# Antibody variants against a Bacillaceae DUF5659 domain-containing protein

Target sequence: MTDEKPRKKNIYKRTLAMDLIKLGNTLSHSMRNRDRPQFQVFVFYEDDKLIEDMLYLAERYRMERKYNKGE

Starting Fv, with heavy (HC) and light (LC) chains each numbered sequentially: VH: QVQLQQSGPRLVRPSQTLSLTCAISGDSVINDNFMWSWIRQSPSRGLEWLGRTYLDGGWNNDYAVSVKSRITVNPDTSRNQFTLQLNSVTPEDTALYYCARLNDLSVMDVFEYWGQGTLVTVSS VL: QSALTQPASVSGSPGQSITISCTGTSSDIGSQSSVSWYQQHPDKAPKVLLYDVSKRMSGVSSRFSGSKSGNTASLTISGLQAEDQADYHCSSPTDGGDYVFGGGTKLTVL

A model of the two together, with the target as the first chain:
Amino acid sequence: MTDEKPRKKNIYKRTLAMDLIKLGNTLSHSMRNRDRPQFQVFVFYEDDKLIEDMLYLAERYRMERKYNKGE
Amino acid sequence: QVQLQQSGPRLVRPSQTLSLTCAISGDSVINDNFMWSWIRQSPSRGLEWLGRTYLDGGWNNDYAVSVKSRITVNPDTSRNQFTLQLNSVTPEDTALYYCARLNDLSVMDVFEYWGQGTLVTVSS
Amino acid sequence: QSALTQPASVSGSPGQSITISCTGTSSDIGSQSSVSWYQQHPDKAPKVLLYDVSKRMSGVSSRFSGSKSGNTASLTISGLQAEDQADYHCSSPTDGGDYVFGGGTKLTVL
């Protein structure tokens, strides 16, 4: 029997990664760029939930930007 | 609609700095949904991602390991553009240079919009 | 050498189907969901055809399909047409956050 590894998706922005974790998505690991120690790549297991949450967060951030520009 | 328009010199001597500009219309360099990238293409190496700049809190940069010691990508918010600086060029840096926009907050994770390309020759 | 391996060229006749392979490693194609395919006509910038292995960009014909197994992604073009003659590039992020591309495949439609 062969097992395929779960698909992974890179997330580069820290705020997006933290919000995805808060929504219950599974982080596989993170990697620190040696030349930019404050930079991390956040690698998530991709499933339908991750994609749905990314779409939800994109809309939420868009709404937050409208509010912050002066409603 | 979004357009990326490149400019910069097409001939650079070895050891000098290659400088290119990508002007954005129909969008803003401060749009934090996107990452602003440089990619080059040569017959020997094909397409090669060089680096990006993006806004996440403050301005951030990520650079390909192969060029990280020589590359700088900077936004210019007043002119709605971003630039590539590649120091200490050699003939191996001869390539067709593209700027491109990456949609970071979409599920697509692709370079959807590209500039027209600038062929830069590094020659002594 | 490009990080992802593609055949240098493939050819087919109008109406036929062809497949272009793209082989990487367990740290890019093998692990990453964001495998994409670009079409590039002469003197033009690349244009996205597929993202996430198999999903078509808006306006892209259903003649283009994608798949992956292990460390190899595949682009299949059915019902070949003259305008399909172009270079095709695969791409993937790596686990380290860089992007890598295939060396490109020249498709000739005879």
């Amino acid at each position: 029997m062969t097992d395929e590894k779960p698909r992974k998706k890179n997330i580069y922005k820290r705020t997006l990664a933290m919000d995805l974790i808060k929504l219950g998505n599974t982080l596989s690991h993170s990697m620190r760029n040696r030349d930019r120690p404050q930079f991390q790549v956040f690698v998530f297991y991709e499933d339908d939930k991750l994609i749905e949450d990314m779409l939800y967060l994109a809309e939420r951030y868009r709404m937050e930007r409208k509010y912050n520009k002066g409603e | 609609q979004v357009q990326l328009q490149q400019s910069g010199p097409r001939l650079v001597r070895p050891s000098q700095t290659l400088s290119l500009t990508c002007a954005i219309s129909g969008d803003s360099v401060i749009n934090d949904n996107f990452m602003w990238s440089w990619i080059r293409q040569s017959p020997s190496r094909g397409l090669e991602w060089l680096g990006r700049t993006y806004l996440d809190g403050g301005w951030n940069n990520d650079y390909a390991v192969s060029v990280k010691s020589r590359i700088t990508v900077n936004p210019d918010t007043s002119r709605n553009q971003f630039t590539l600086q590649l120091n200490s060029v050699t003939p191996e840096d001869t390539a067709l240079y593209y700027c491109a926009r990456l949609n970071d907050l979409s599920v697509m994770d692709v370079f959807e919009y590209w500039g027209q390309g600038t062929l830069v020759t590094v020659s002594s | 050498q490009s990080a992802l391996t593609q055949p240098a060229s493939v050819s087919g006749s109008p109406g036929q189907s062809i497949t272009i392979s793209c082989t990487g490693t367990s740290s890019d194609i093998g692990s990453q969901s964001s495998v994409s395919w670009y079409q590039q006509h002469p003197d033009k910038a690349p244009k996205v055809l597929l993202y996430d292995v198999s999903k078509r960009m808006s306006g892209v014909s259903s003649r283009f399909s994608g798949s992956k197994s292990g460390n190899t992604a595949s682009l299949t073009i059915s019902g070949l047409q003259a305008e399909d003659q172009a270079d095709y590039h695969c791409s993937s992020p790596t686990d380290g956050g860089d992007y890598v591309f295939g060396g490109g495949t020249k498709l000739t439609v005879l």

All structures and binding outcomes here come from computation, not from experiment.

## HC N33Y + LC G97V

Should this variant be considered a downgrade from the starting design?

Result: No, it is predicted to be a lateral move, and the start is kept. HC Asn33 in CDR-H1 hydrogen-bonds to target Arg65, while LC Gly97 in CDR-L3 only grazes the target. The variant cannot be placed reliably, so what the larger side chains do is unknown.

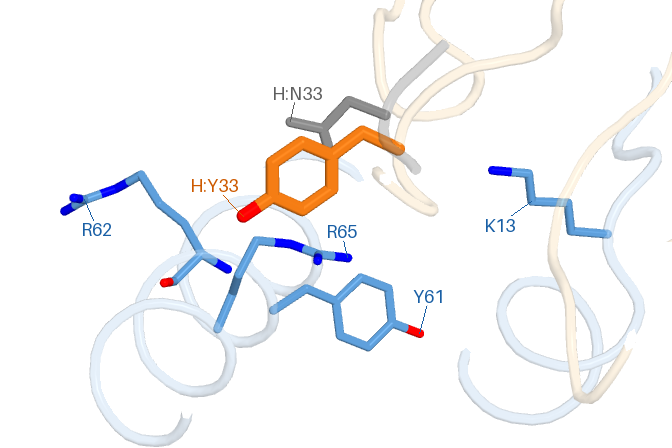
HC N33Y, with the old side chain gray, the new one orange, and target Lys13, Tyr61, Arg62 and Arg65 blue. Each close-up shows one of several predicted models, with close polar atoms joined by dashes; some don't hold up in repeat predictions, and the text doesn't count them.

## HC D104I + LC G96S

After these changes, does the antibody bind more or less avidly?

Result: Far more avidly, by prediction, and both changes carry forward. In CDR-H3, HC Asp104 rests against target Lys13 alone, whereas isoleucine also reaches Tyr12. Nearby, HC Asp32 gains a salt bridge to target Lys13. LC Ser96 in CDR-L3, like the glycine it replaces, makes only glancing contact. A nonpolar side chain plausibly suits the tyrosine ring and the lysine's hydrocarbon stem, though neither change is tested alone.

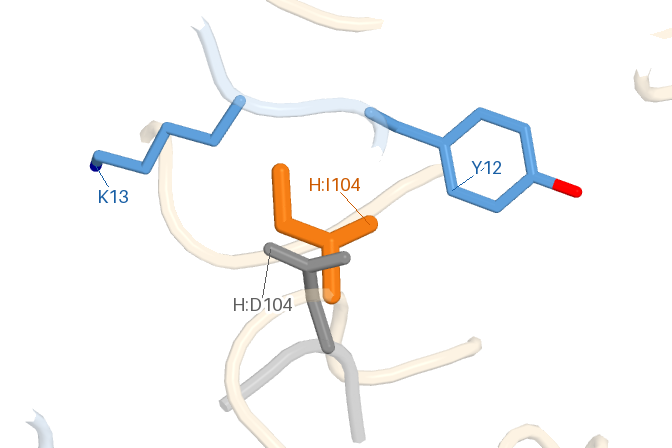
HC D104I beside target Tyr12 and Lys13.

## LC Q32W + LC Y99L

If we make these changes, do we lose affinity?

Result: Yes, predicted affinity falls steeply. In the best design so far, LC Gln32 in CDR-L1 hydrogen-bonds to target Asn10, and LC Tyr99 in CDR-L3 both touches and hydrogen-bonds to target Tyr12. Leucine cannot form that bond and tryptophan may be too bulky, but without a dependable structure this remains conjecture.

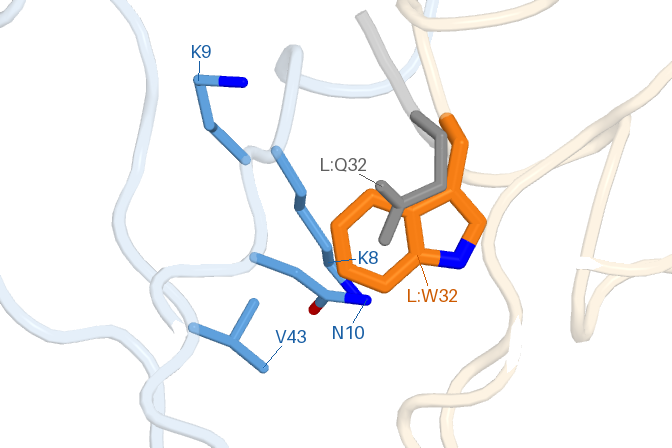
LC Q32W with target Lys8, Lys9, Asn10 and Val43.

## LC Q32N + LC S33D

Is this variant a step down from the best design so far?

Result: Yes, a large predicted downgrade. Shortened to asparagine, LC residue 32 loses its hydrogen bond to target Asn10. Its CDR-L1 neighbor, LC Ser33, bonds to the target's Lys8 backbone and Glu46; aspartate gives up those bonds and lies against target Arg7, and the antibody shifts. Shorter reach and repulsion from target Glu46 may both contribute.

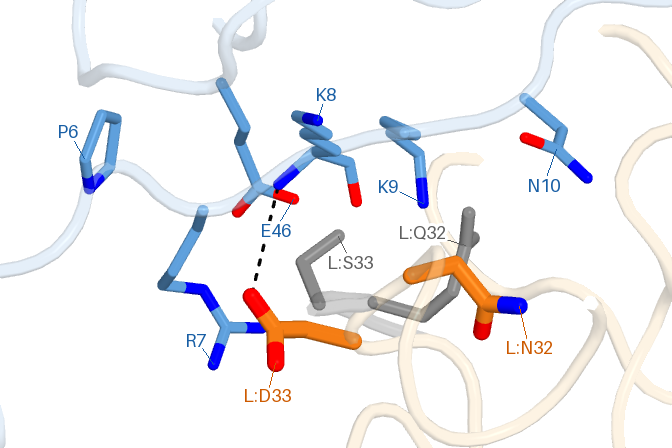
LC Q32N + LC S33D near target Arg7, Lys8, Asn10 and Glu46.

## LC S33L + LC G97Y

Does binding become tighter or weaker with this pair?

Result: Much weaker, the model suggests. Leucine lacks the hydroxyl that LC Ser33 offers target Glu46. Tyrosine may crowd CDR-L3, where the LC Gly97 backbone now hydrogen-bonds to target Tyr12. Both explanations are tentative because the variant's placement is uncertain.

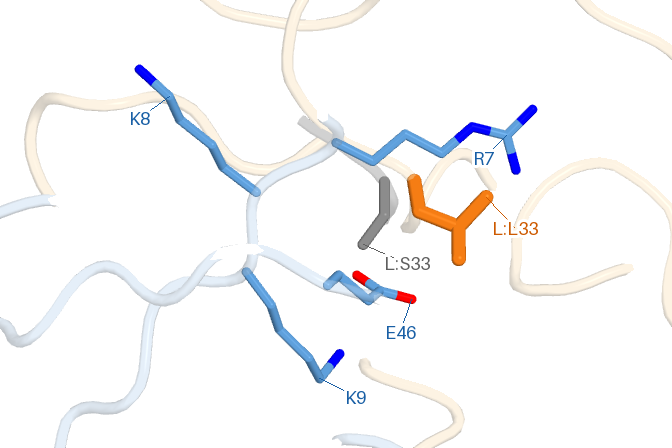
LC S33L among target Arg7, Lys8, Lys9 and Glu46.

## HC I104Q + HC L105A

Do these CDR-H3 changes cost affinity?

Result: Yes, computed affinity drops sharply. HC Gln104 still touches target Tyr12 and adds hydrogen bonds to the target backbone. Alanine, however, loses the contact between HC Leu105 and target Tyr61. The new polar bonds apparently cannot repay the loss of nonpolar surface across the two positions.

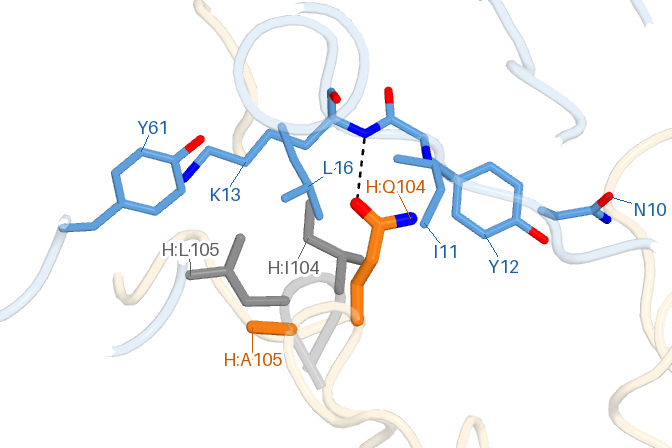
HC I104Q + HC L105A with target Ile11, Tyr12, Lys13 and Tyr61.

## HC L105Q + LC G97D

Should we count this variant as a downgrade?

Result: Yes, a severe one is predicted. Glutamine puts a polar group where HC Leu105 meets target Tyr61, and aspartate adds bulk and charge where the LC Gly97 backbone bonds to target Tyr12. Either could be harmful, but no trustworthy structure emerges to show how.

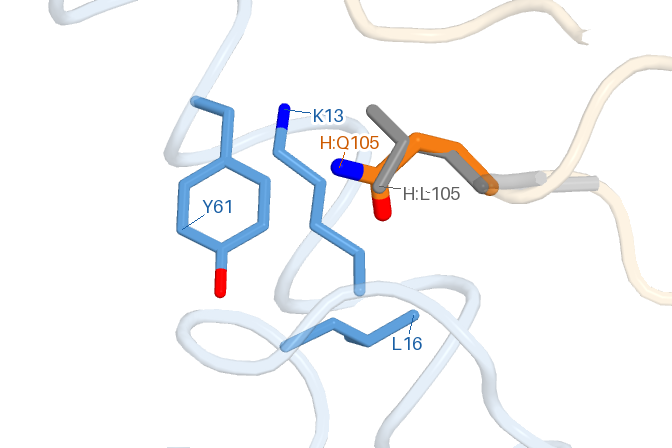
HC L105Q near target Lys13, Leu16 and Tyr61.

## HC R52I + LC S26N

With these changes, is the target held more or less avidly?

Result: Apparently neither; predicted binding is about level, and the pair is not kept. In CDR-H2, HC Arg52 lies against target Tyr12, while isoleucine merely brushes Phe39. Other contacts rearrange, perhaps in compensation, with HC Tyr54 and HC Asp62 replacing HC Asp56 against target Phe39. LC residue 26 in CDR-L1 scarcely reaches target Lys5 in either form.

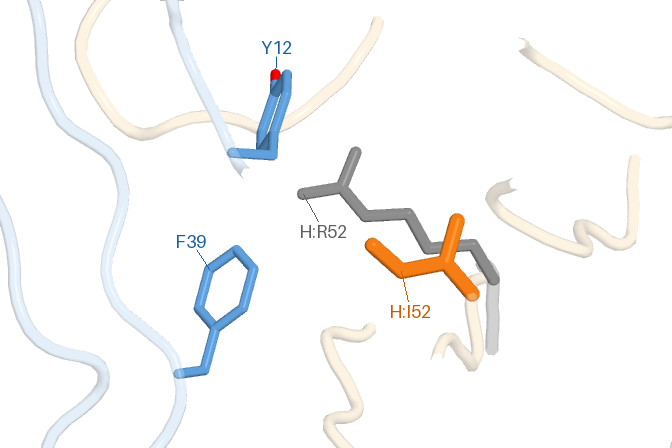
HC R52I with target Tyr12 and Phe39.

## HC L105K + HC S106T

If we make this pair of changes, is affinity lost?

Result: Yes, modelled affinity falls a long way. HC Lys105 gives up leucine's contact with target Tyr61 and brings a positive charge close to target Lys13 and Arg65. Repulsion is a likely cause, since neighboring HC residue 106 only skims target Met54 as either serine or threonine.

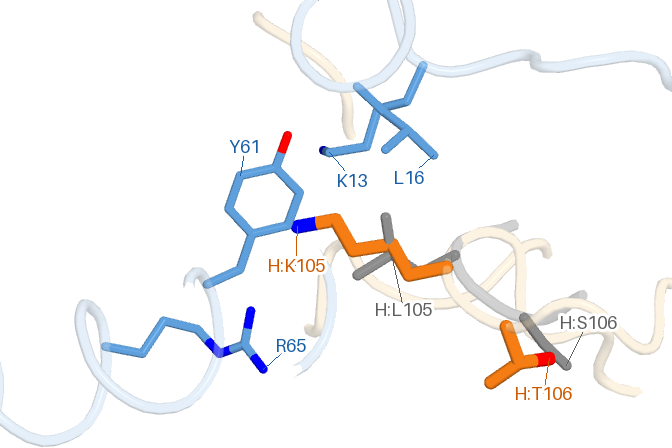
HC L105K + HC S106T near target Lys13, Tyr61 and Arg65.

## HC N61H + LC S33N

Does this variant rank below the best design so far?

Result: No, it is essentially a sideways move in the predictions and is not adopted. HC residue 61 in CDR-H2 bonds to target Asn33 through its backbone, which histidine preserves. LC Asn33 retains the backbone pairing with target Lys8 and the hydrogen bond to Glu46, suggesting that another small, neutral, polar residue can stand in for serine.

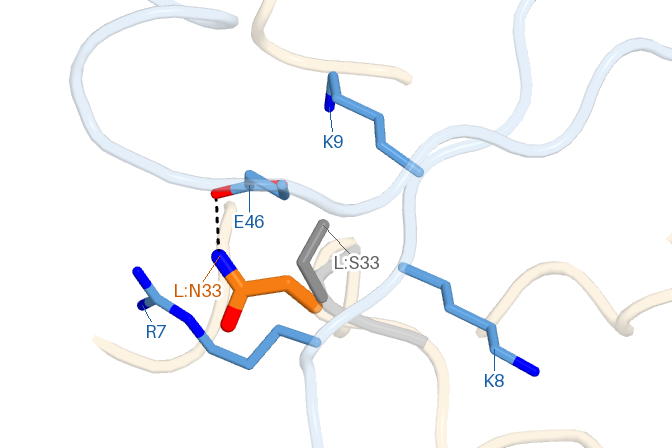
LC S33N among target Arg7, Lys8, Lys9 and Glu46.

## HC I104V + LC S33D

Does the antibody now bind more or less avidly?

Result: Less avidly, according to the model. HC Val104 is smaller than isoleucine but still contacts target Tyr12 and Lys13. LC Asp33 gains a salt bridge to target Arg7, yet again loses the bonds to Lys8 and Glu46. Both variants carrying this aspartate fare worse, which casts suspicion on it without isolating it.

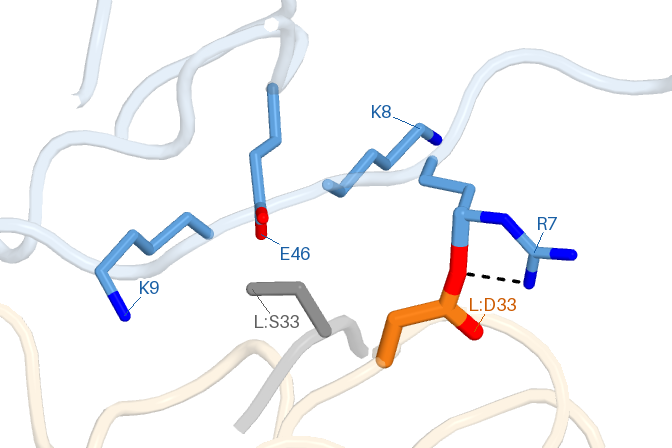
LC S33D among target Arg7, Lys8, Lys9 and Glu46.

## HC N60I + HC I104L

Do we give up affinity with these changes?

Result: No, predicted affinity rises, and this becomes the best design so far. In CDR-H2, HC Asn60 hydrogen-bonds to target Asn33 and touches Phe39; isoleucine instead settles against target Arg36 and Gln40, perhaps along their hydrocarbon portions. HC Leu104 keeps the contacts with target Tyr12 and Lys13, and HC Leu105 now reaches that lysine too. Improved packing at either site could explain the gain.

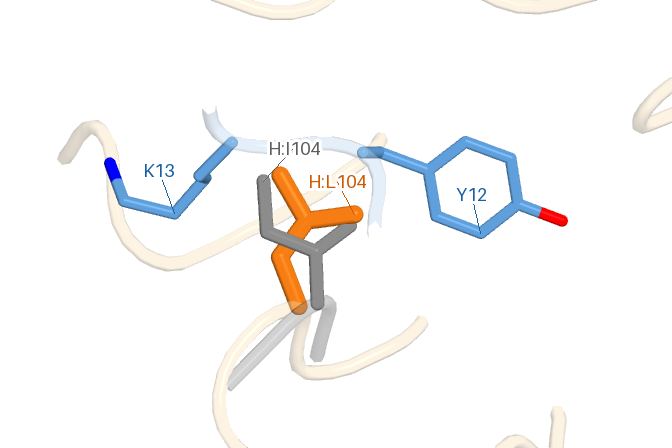
HC I104L beside target Tyr12 and Lys13.

## HC D32Y + LC Q32R

Is this variant a downgrade from the best design so far?

Result: Yes, it is predicted to be. In CDR-H1, HC Asp32 forms salt bridges with target Lys13 and Arg65. Tyrosine touches both and keeps the backbone hydrogen bond, but carries no charge. LC Arg32 preserves the bond to target Asn10 while adding positive charge beside Lys8. Both changes probably match this basic surface less well.

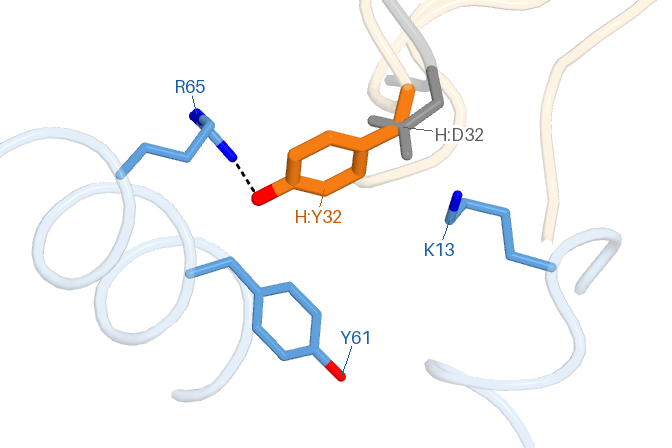
HC D32Y with target Lys13, Tyr61 and Arg65.

## HC L104M + LC S96V

After this pair, is binding stronger or weaker?

Result: Seemingly neither; computed binding is about the same, so the pair is left behind. HC Met104 covers target Tyr12 and Lys13 as leucine does, consistent with a site that accepts several nonpolar shapes. LC Val96 makes firmer contact with target Met31, while HC Tyr54 loses touch with target Tyr12.

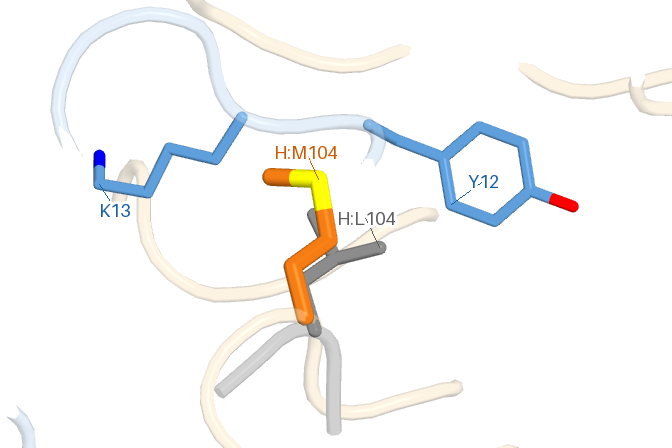
HC L104M beside target Tyr12 and Lys13.

## HC S106Y + LC S26P

If we introduce these changes, do we lose affinity?

Result: Yes, predicted affinity falls greatly. Direct contacts do not explain it: HC residue 106 hardly meets the target before or after, and LC residue 26 has no consistent contact. Elsewhere, HC Met35 and HC Tyr54 both come away from target Tyr12, so the bulky tyrosine or rigid proline may disturb loop shape.

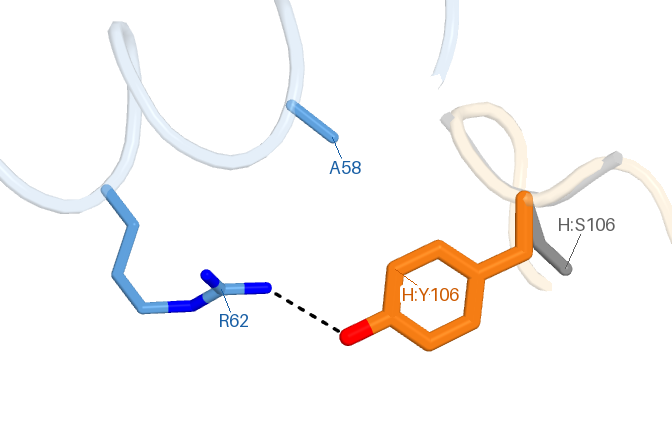
HC S106Y near target Ala58 and Arg62.

## The overall best design

The best design carries HC N60I + HC D104L + LC G96S and is predicted to bind far better than the start.

Final sequence: VH: QVQLQQSGPRLVRPSQTLSLTCAISGDSVINDNFMWSWIRQSPSRGLEWLGRTYLDGGWINDYAVSVKSRITVNPDTSRNQFTLQLNSVTPEDTALYYCARLNLLSVMDVFEYWGQGTLVTVSS VL: QSALTQPASVSGSPGQSITISCTGTSSDIGSQSSVSWYQQHPDKAPKVLLYDVSKRMSGVSSRFSGSKSGNTASLTISGLQAEDQADYHCSSPTDSGDYVFGGGTKLTVL

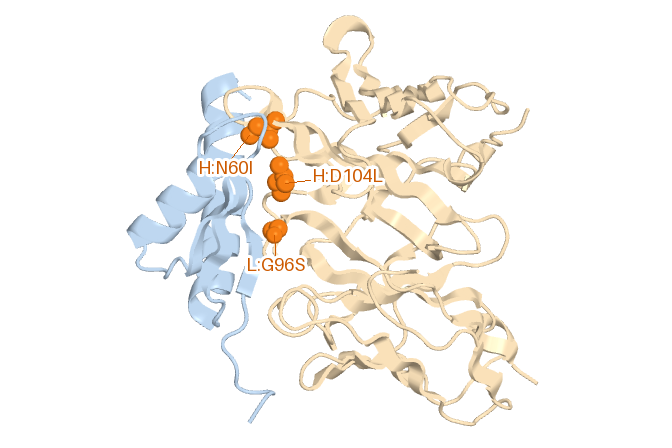
The final complex, with the target pale blue, the antibody pale orange and side chains that differ from the start as orange spheres.

## What this target wants

The predictions favor a nonpolar CDR-H3: leucine, isoleucine or methionine at HC 104 against target Tyr12 and Lys13, and leucine at HC 105 against target Tyr61. HC Val107, never varied, contacts target Ile51, Met54 and Leu55. In CDR-H2, the best design places HC Ile60 against target Arg36 and Gln40.

Around that core, they favor specific polar partners: HC Asp32 for target Lys13 and Arg65, LC Gln32 for target Asn10, serine or asparagine at LC 33 for target Lys8 and Glu46, and LC Tyr99 for target Tyr12.

They disfavor small, polar or positive residues at HC 105, aspartate or leucine at LC 33, and tyrosine or aspartate in place of LC Gly97. Bulk or proline at the margins can also be costly. Because every change is tested with a partner, each of these single-position preferences is an inference.